User: The target is the ChsH2 C-terminal OB-fold domain-containing protein from Bacillales.

Target sequence: MKVYQCAHCEYASVSSKYRCPSCGTGSLQEQEVSSKGSVYSYTDIHIAPAEFAHLAPYTVVLVQLDEAKVKVTVRMNSEVSIGDAVDLDHVENGAYVYTK

Starting antibody Fv, numbered sequentially along each of its heavy (HC) and light (LC) chains: VH: EVQLQQSGAELVKAGASVKLSCPASGLTSTLGFTHWVKQRPEQGLEWIGRIQPRNGDTKFDPKFQGKATITADTSSNTAYLQLSSLTSEDTAVYYCARIEEHYFDYWGQGTTLTVSS VL: DIQMTQSSSSFSVSLGDRVTITCKATEDVDGGLAWYQQKPGSAPRLLISGASNLQTGVPSRFSGSGSGKDYTLSITSLQTEDVATYYCQQMYSDILTFGGGTKLEIK

Predicted complex (target, then binder):
């Protein structure tokens, strides 16, 4: 999984930043990290926007990555609990789909 | 809390090499960096460079290219600074430092290196 | 590399004074600037992050300001324990640089 890492500190983000919010550097670089993580929070989606309506019901999960202080929004099709160990299963139409 | 416990003072002959250590405890992430800073007697602070221990990635101030080598051992959470071809200009206190929340918020106590002729 | 200049290497000061220490960068560092205090025999201590953010445990008589290339550290009502050397540092670039330091000495 690609993140944008600060060149000086542990800060990382899934989105590109003009500056590191931790140390103020304008120097961020791409880095690969493990997709493994744990469930931080989740929301069950029963009624989705029109373009995703055919996928409902599903769960939108905020995953805390193991290797970085980064949270990633993913989709899961199984029941989850906070703290569950999870990993990337596949990418579908640009969305990360995770499983236990 | 992060603690950086640097190795003890060194007295080394000119022309030799030395390896200074910075064991760390209390680290909260594998993506952090250990930085090294030089301070000659009664002079200012100079950034030497830094390493990301996870992948061994280093960056140096150009004036330390060829003088300094930075390595890390993730199993012991220890960073190292190696200085080669020592001269009297290498006589200094060497600090390791980390950015955990803001800027250099954690520093080691410093290692005094004395280079004798 | 971005060079950091502290125009005064030392100040003679009196207890209770307001002291202003300046730091100038050769390029815009956009607030990516810190101030450190160092006493003899000790490692530097972070006082101010992001040009103006006071660190926990630092007395409120310390403040930082500035933008672009020009930054200041201010100490109001100087105390005995404030006698030290002060360094600015930019972290905007991949190559980090410190100012030359400003030493405060009691008259």
């Amino acid at each position: 999984m690609k993140v944008y890492q600060c060149a000086h500190c542990e800060y990382a983000s899934v989105s590109s930043k003009y500056r590191c919010p931790s140390c103020g550097t304008g120097s961020l670089q791409e880095q690969e990290v493990s997709s493994k993580g744990s469930v931080y929070s989740y929301t069950d989606i029963h009624i989705a926007p029109a373009e995703f309506a055919h996928l409902a019901p599903y769960t939108v999960v905020l995953v805390q990555l193991d290797e970085a202080k980064v949270k990633v929004t993913v989709r899961m099709n199984s029941e989850v609990s906070i703290g569950d160990a999870v990993d990337l299963d596949h990418v579908e139409n640009g969305a990360y789909v995770y499983t236990k | 809390e992060v603690q950086l416990q640097q190795s003890g003072a060194e007295l080394v002959k000119a022309g030799a090499s030395v390896k200074l250590s910075c064991p760390a405890s209390g680290l909260t992430s594998t993506l952090g960096f250990t930085h090294w800073v030089k301070q000659r007697p009664e002079q200012g602070l100079e950034w030497i460079g830094r390493i990301q221990p996870r992948n061994g990635d280093t960056k140096f101030d150009p004036k330390f290219q060829g003088k300094a080598t930075i390595t890390a051992d993730t199993s012991s959470n220890t960073a190292y600074l190696q200085l080669s071809s020592l001269t009297s200009e290498d006589t200094a206190v060497y600090y390791c430092a980390r950015i955990e929340e803001h800027y250099f918020d954690y520093w080691g106590q410093g290692t005094t290196l004395t280079v004798s002729s | 590399d971005i060079q950091m200049t502290q125009s005064s290497s030392s100040f003679s000061v009196s207890l209770g004074d307001r002291v202003t220490i300046t730091c100038k960068a050769t390029e815009d560092v956009d607030g990516g600037l810190a101030w450190y205090q160092q006493k003899p025999g000790s490692a530097p201590r972070l006082l101010i992050s992001g040009a103006s953010n006071l660190q926990t445990g630092v007395p409120s008589r310390f403040s930082g300001s500035g933008s672009g290339k020009d930054y200041t550290l201010s100490i109001t009502s100087l105390q005995t324990e404030d006698v030290a050397t002060y360094y600015c540092q930019q972290m905007y670039s991949d190559i980090l640089t410190f100012g030359g330091g400003t030493k405060l000495e009691i008259k």

Advisor: All structures and outcomes here are computed predictions, untested by experiment.

User: Which way does HC D57T + LC L96R shift affinity?

Advisor: Sharply downward, by prediction. In the baseline, HC Asp57 only grazes target Gln29, while LC Leu96 rests against target His8. The mutant has no reliable pose, but a charged arginine may fit poorly where leucine covers the histidine ring.

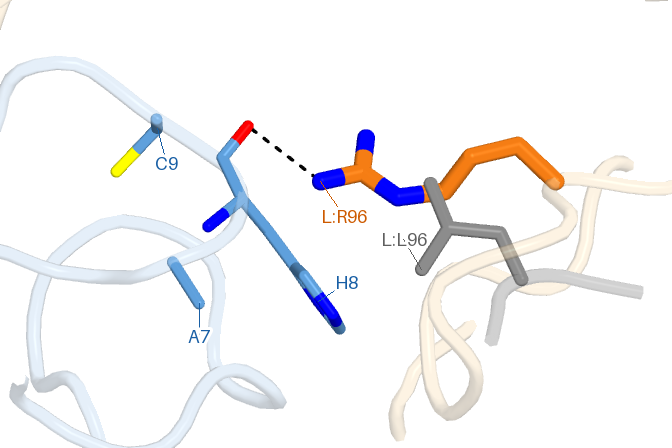
LC L96R near target Ala7, His8 and Cys9, with the old side chain gray, the new one orange and target residues blue. Here and below, any dashes link polar atoms that lie close in one sampled model; the text goes by what most predictions agree on, which may be fewer bonds.

User: Any binding penalty from HC Q52T + LC Y92L?

Advisor: Yes, a predicted penalty. HC Gln52 hydrogen-bonds to target Gln5 and Gln31, and LC Tyr92 lies against target Arg19, its backbone bonding to Thr25 and Gly26. The mutant's placement is uncertain; threonine may lack the reach, and leucine the flat face that suits arginine.

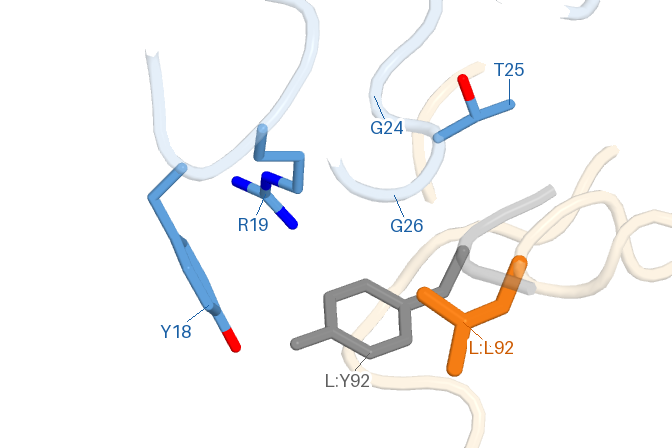
LC Y92L beside target Tyr18, Arg19 and Thr25.

User: Is HC D57H + LC G31Y better, worse or a tie?

Advisor: Worse, as modelled. HC Asp57 and LC Gly31 merely brush target Gln29 and Arg19, respectively. With no dependable new pose, crowding by the added rings is only a guess.

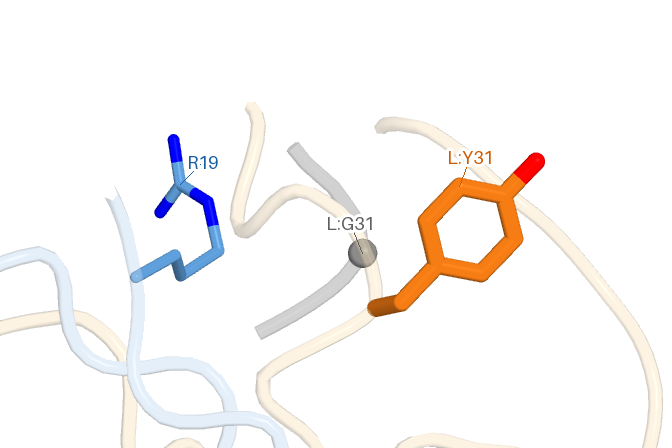
LC G31Y beside target Arg19.

User: Does LC G32E + LC L96Q retain, exceed or fall short of baseline binding?

Advisor: It is predicted to fall far short, and its pose is unresolved. LC Gly32 skims target Arg19, so glutamate might offer a salt bridge but lack room. Glutamine also puts a polar group where LC Leu96 meets target His8.

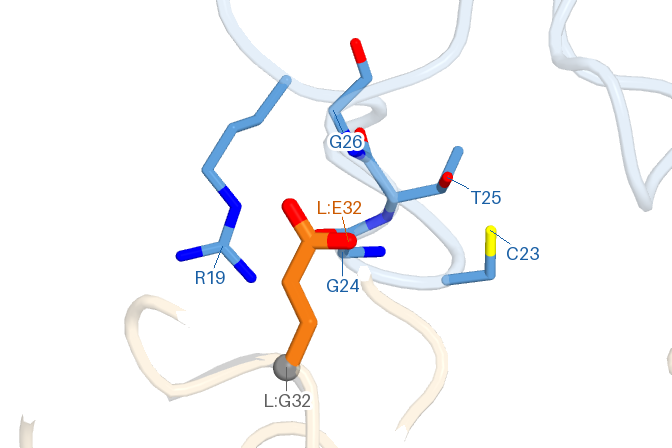
LC G32E, laid onto the baseline pose, near target Arg19, Cys23 and Thr25.

User: Would LC D94E + LC L96F make the binder better?

Advisor: Probably not; the prediction is worse, without a trustworthy pose. LC Asp94 hydrogen-bonds to target Ser27, and a longer acid could overshoot. Phenylalanine keeps LC position 96 nonpolar, but its shape may not fit beside target His8.

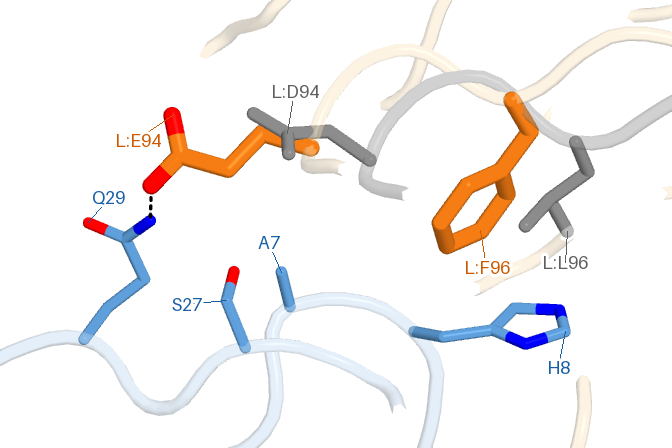
LC D94E + LC L96F near target His8, Ser27 and Gln29.

User: Where does HC L31I + LC D94I move affinity?

Advisor: Neither way; predicted affinity is about unchanged. HC Ile31 keeps leucine's contacts with target Gln5 and Ala68 but loses Glu10 and Val33. LC Ile94 trades the bond to target Ser27 for side-chain contact and a backbone hydrogen bond with His8. Gains and losses may cancel, and the starting design remains the baseline.

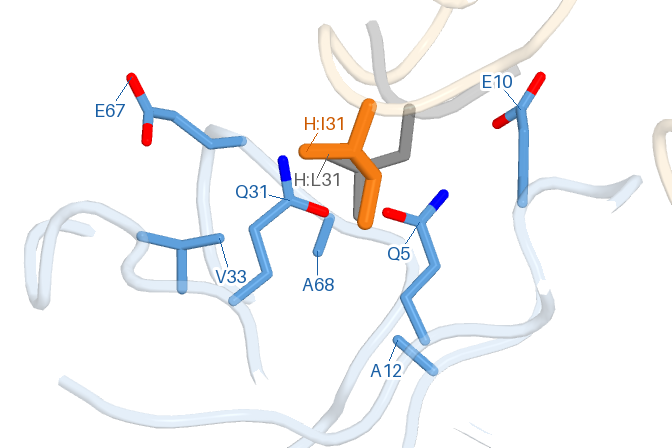
HC L31I among target Gln5, Glu10, Val33 and Ala68.

User: Does HC E100D + LC Y92W cost any binding?

Advisor: No, it brings a predicted bonus and becomes the baseline. LC Trp92 extends tyrosine's contact with target Arg19 across Tyr18, Thr25 and Gly26, as suits a broader ring. HC Glu100 sits near the like-charged target Glu10, which the shorter Asp100 only grazes. HC Arg98 gains a salt bridge to that glutamate, although HC Glu101 now lies close to it too. Either mutation could drive the gain.

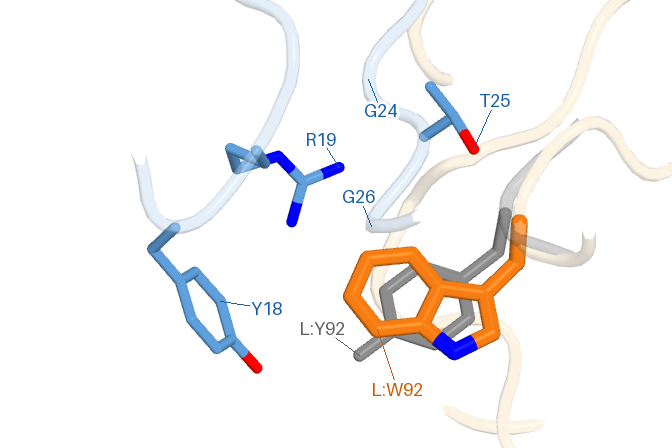
LC Y92W beside target Tyr18, Arg19, Thr25 and Gly26.

User: Better, worse or tie for HC F33S + LC W92Q?

Advisor: Predicted worse. HC Phe33 covers target Gln5, Ala7, His8 and Cys9, whereas serine only hydrogen-bonds to the Ala7 backbone. LC Gln92 hydrogen-bonds to target Arg19 and the Gly26 backbone but loses tryptophan's broad contact. Polar bonds apparently cannot replace the lost aromatic surface.

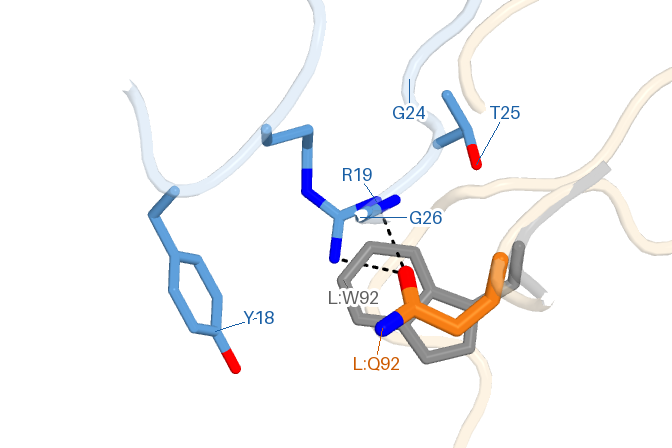
LC W92Q beside target Tyr18, Arg19 and Gly26.

User: Does HC R54K + LC W92Y match, beat or trail the baseline?

Advisor: It is expected to trail. HC Lys54 preserves the salt bridge to target Glu67 but loses arginine's hydrogen bonds to Gln31 and the Glu32 backbone, perhaps because its tip reaches fewer partners. LC Tyr92 makes no lasting contact here, unlike in the starting design, so its fit seems to depend on context.

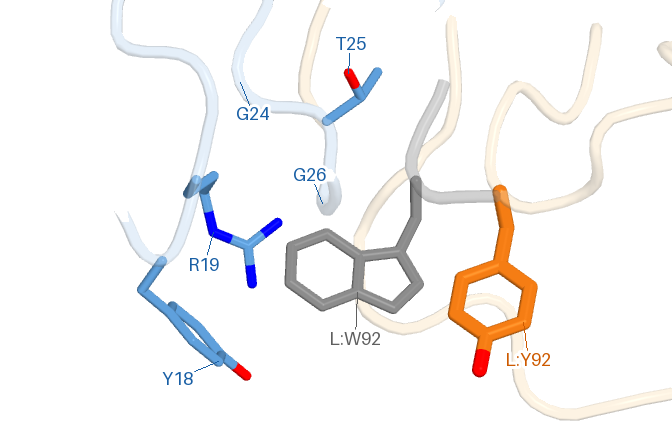
LC W92Y beside target Tyr18, Arg19 and Thr25.

User: Would HC Y103T + LC G31A improve the binder?

Advisor: Probably not; predicted binding is about level, so the baseline stays. HC Thr103 still touches target Ser22 and Cys23, giving up tyrosine's contact with Cys9 and its backbone bond to Ser22. LC Ala31, like glycine, hardly reaches target Arg19. The ring at HC position 103 looks dispensable.

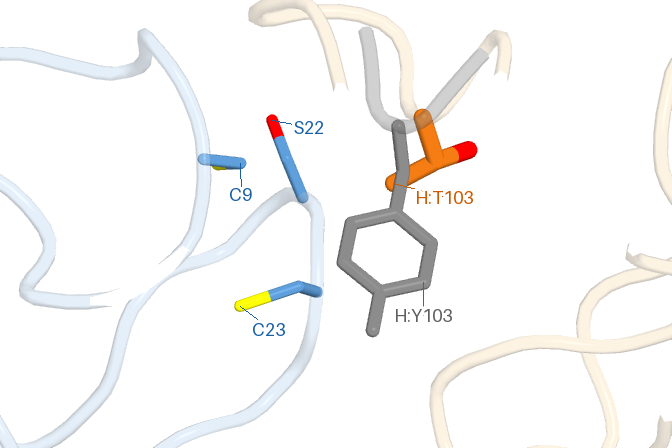
HC Y103T near target Cys9, Ser22 and Cys23.

User: In which direction does HC F33D + LC G50K take affinity?

Advisor: Steeply downward in the prediction, with no credible pose. Aspartate puts a small, charged group where HC Phe33 covers target Gln5 and Ala7 through Cys9. Lysine adds bulk and charge where LC Gly50 brushes target Cys23. Either charge could be costly to bury.

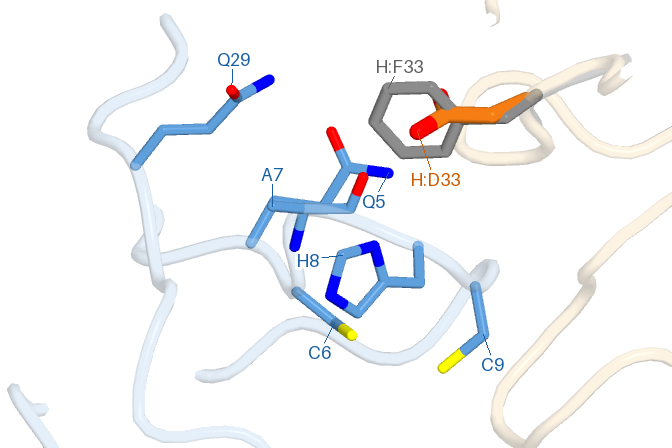
HC F33D, laid onto the baseline pose, near target Gln5, Ala7, His8 and Cys9.

User: Is there a penalty for HC R54E + LC D94S?

Advisor: Yes, binding is predicted to weaken. HC Glu54 loses arginine's bonds to target Gln31, Glu32 and Glu67, plausibly because acid now faces acid. LC Ser94 keeps aspartate's backbone bond to target Ser27, making the charge reversal the likelier cause.

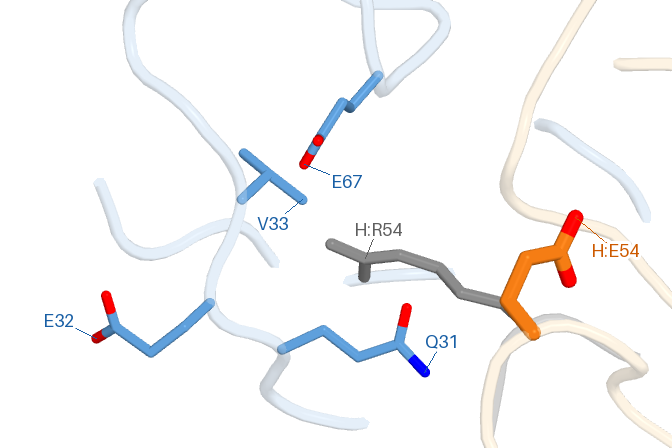
HC R54E near target Gln31, Glu32 and Glu67.

User: How would you tag HC F33L + LC W92S: better, worse or tie?

Advisor: Much worse, by prediction, and no convincing pose emerges. The mutant removes the ring over target Ala7 through Cys9 and the one over Tyr18 and Arg19. Leucine is still nonpolar, but serine offers little surface, and their effects cannot be separated.

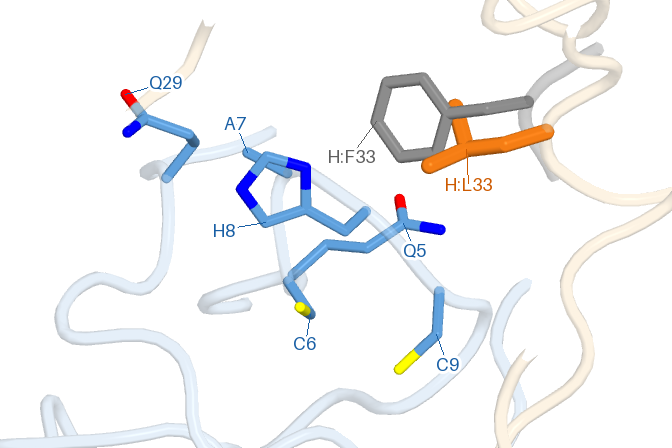
HC F33L near target Gln5, Ala7, His8 and Cys9.

User: Does LC D30G + LC S49I retain, exceed or fall short of baseline binding?

Advisor: It falls short in the modelling. LC Gly30 keeps the backbone bond to target Arg19 but loses aspartate's salt bridge to it and hydrogen bond to Tyr18. In the framework, LC Ser49 skims target Ser22, while isoleucine leans on Cys23, apparently too little to compensate.

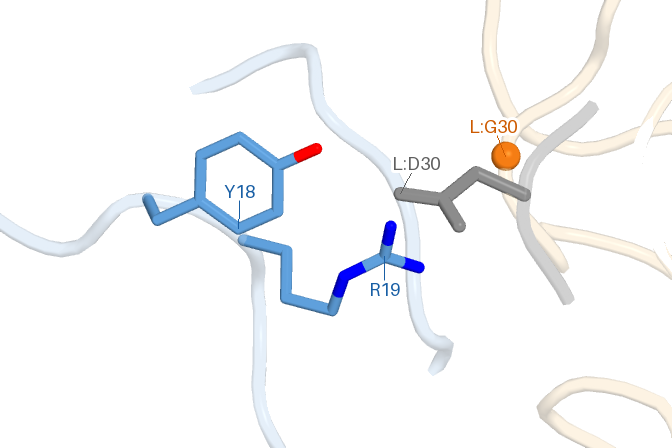
LC D30G beside target Tyr18 and Arg19.

User: Would HC Y103P + LC S93Y make the binder better?

Advisor: Probably, yes; it is predicted better and becomes the baseline. HC Pro103 keeps tyrosine's contact with target Cys23 but drops Cys9 and Ser22. LC Tyr93 makes the same backbone bond to target His8 as serine. Elsewhere, HC Leu31 shifts from target Gln5 toward Glu67 and Lys69. These contacts do not explain the gain, though proline might stiffen CDR-H3.

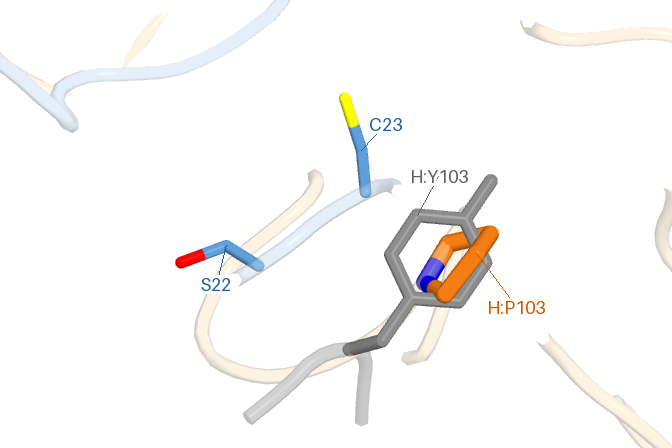
HC Y103P near target Ser22 and Cys23, with the old binder laid onto the new pose.

User: Which design is best overall?

Advisor: The one carrying HC E100D + HC Y103P + LC Y92W + LC S93Y. It is predicted to be far better than the start, with moderate confidence in its interface.

Final sequence: VH: EVQLQQSGAELVKAGASVKLSCPASGLTSTLGFTHWVKQRPEQGLEWIGRIQPRNGDTKFDPKFQGKATITADTSSNTAYLQLSSLTSEDTAVYYCARIDEHPFDYWGQGTTLTVSS VL: DIQMTQSSSSFSVSLGDRVTITCKATEDVDGGLAWYQQKPGSAPRLLISGASNLQTGVPSRFSGSGSGKDYTLSITSLQTEDVATYYCQQMWYDILTFGGGTKLEIK

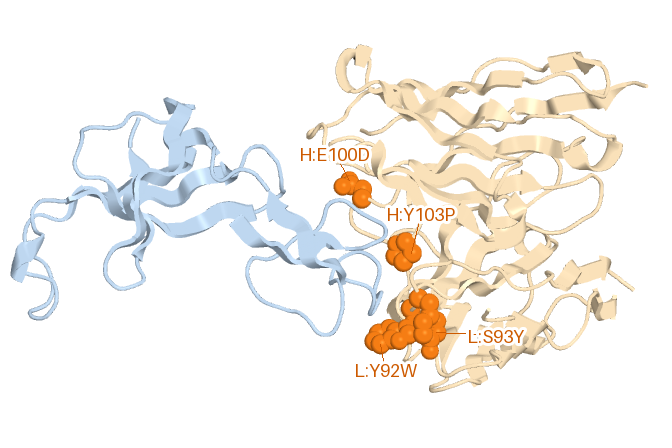
The final complex, target pale blue and binder pale orange, with side chains that differ from the start as orange spheres.

User: What does this target want from a binder?

Advisor: The predictions favor aromatic cover on its loops: HC Phe33 over target Ala7 through Cys9, and LC Trp92 across target Tyr18, Arg19, Thr25 and Gly26. Target His8 is flanked by HC His35, HC Ile99 and LC Leu96, while the CDR-L3 backbone bonds to target His8 and Thr25 through Ser27. Complementary charges sit alongside, with HC Arg54 facing target Glu67 and LC Asp30 facing target Arg19.

HC position 103 can be compact where it meets target Cys23, and LC position 94 appears fairly tolerant. The predictions disfavor shrinking either aromatic anchor, replacing LC Leu96 or HC Arg54, removing the charge of LC Asp30, or putting large side chains at LC Gly31, Gly32 or Gly50. Because every mutation comes paired with another, each of these preferences is an inference.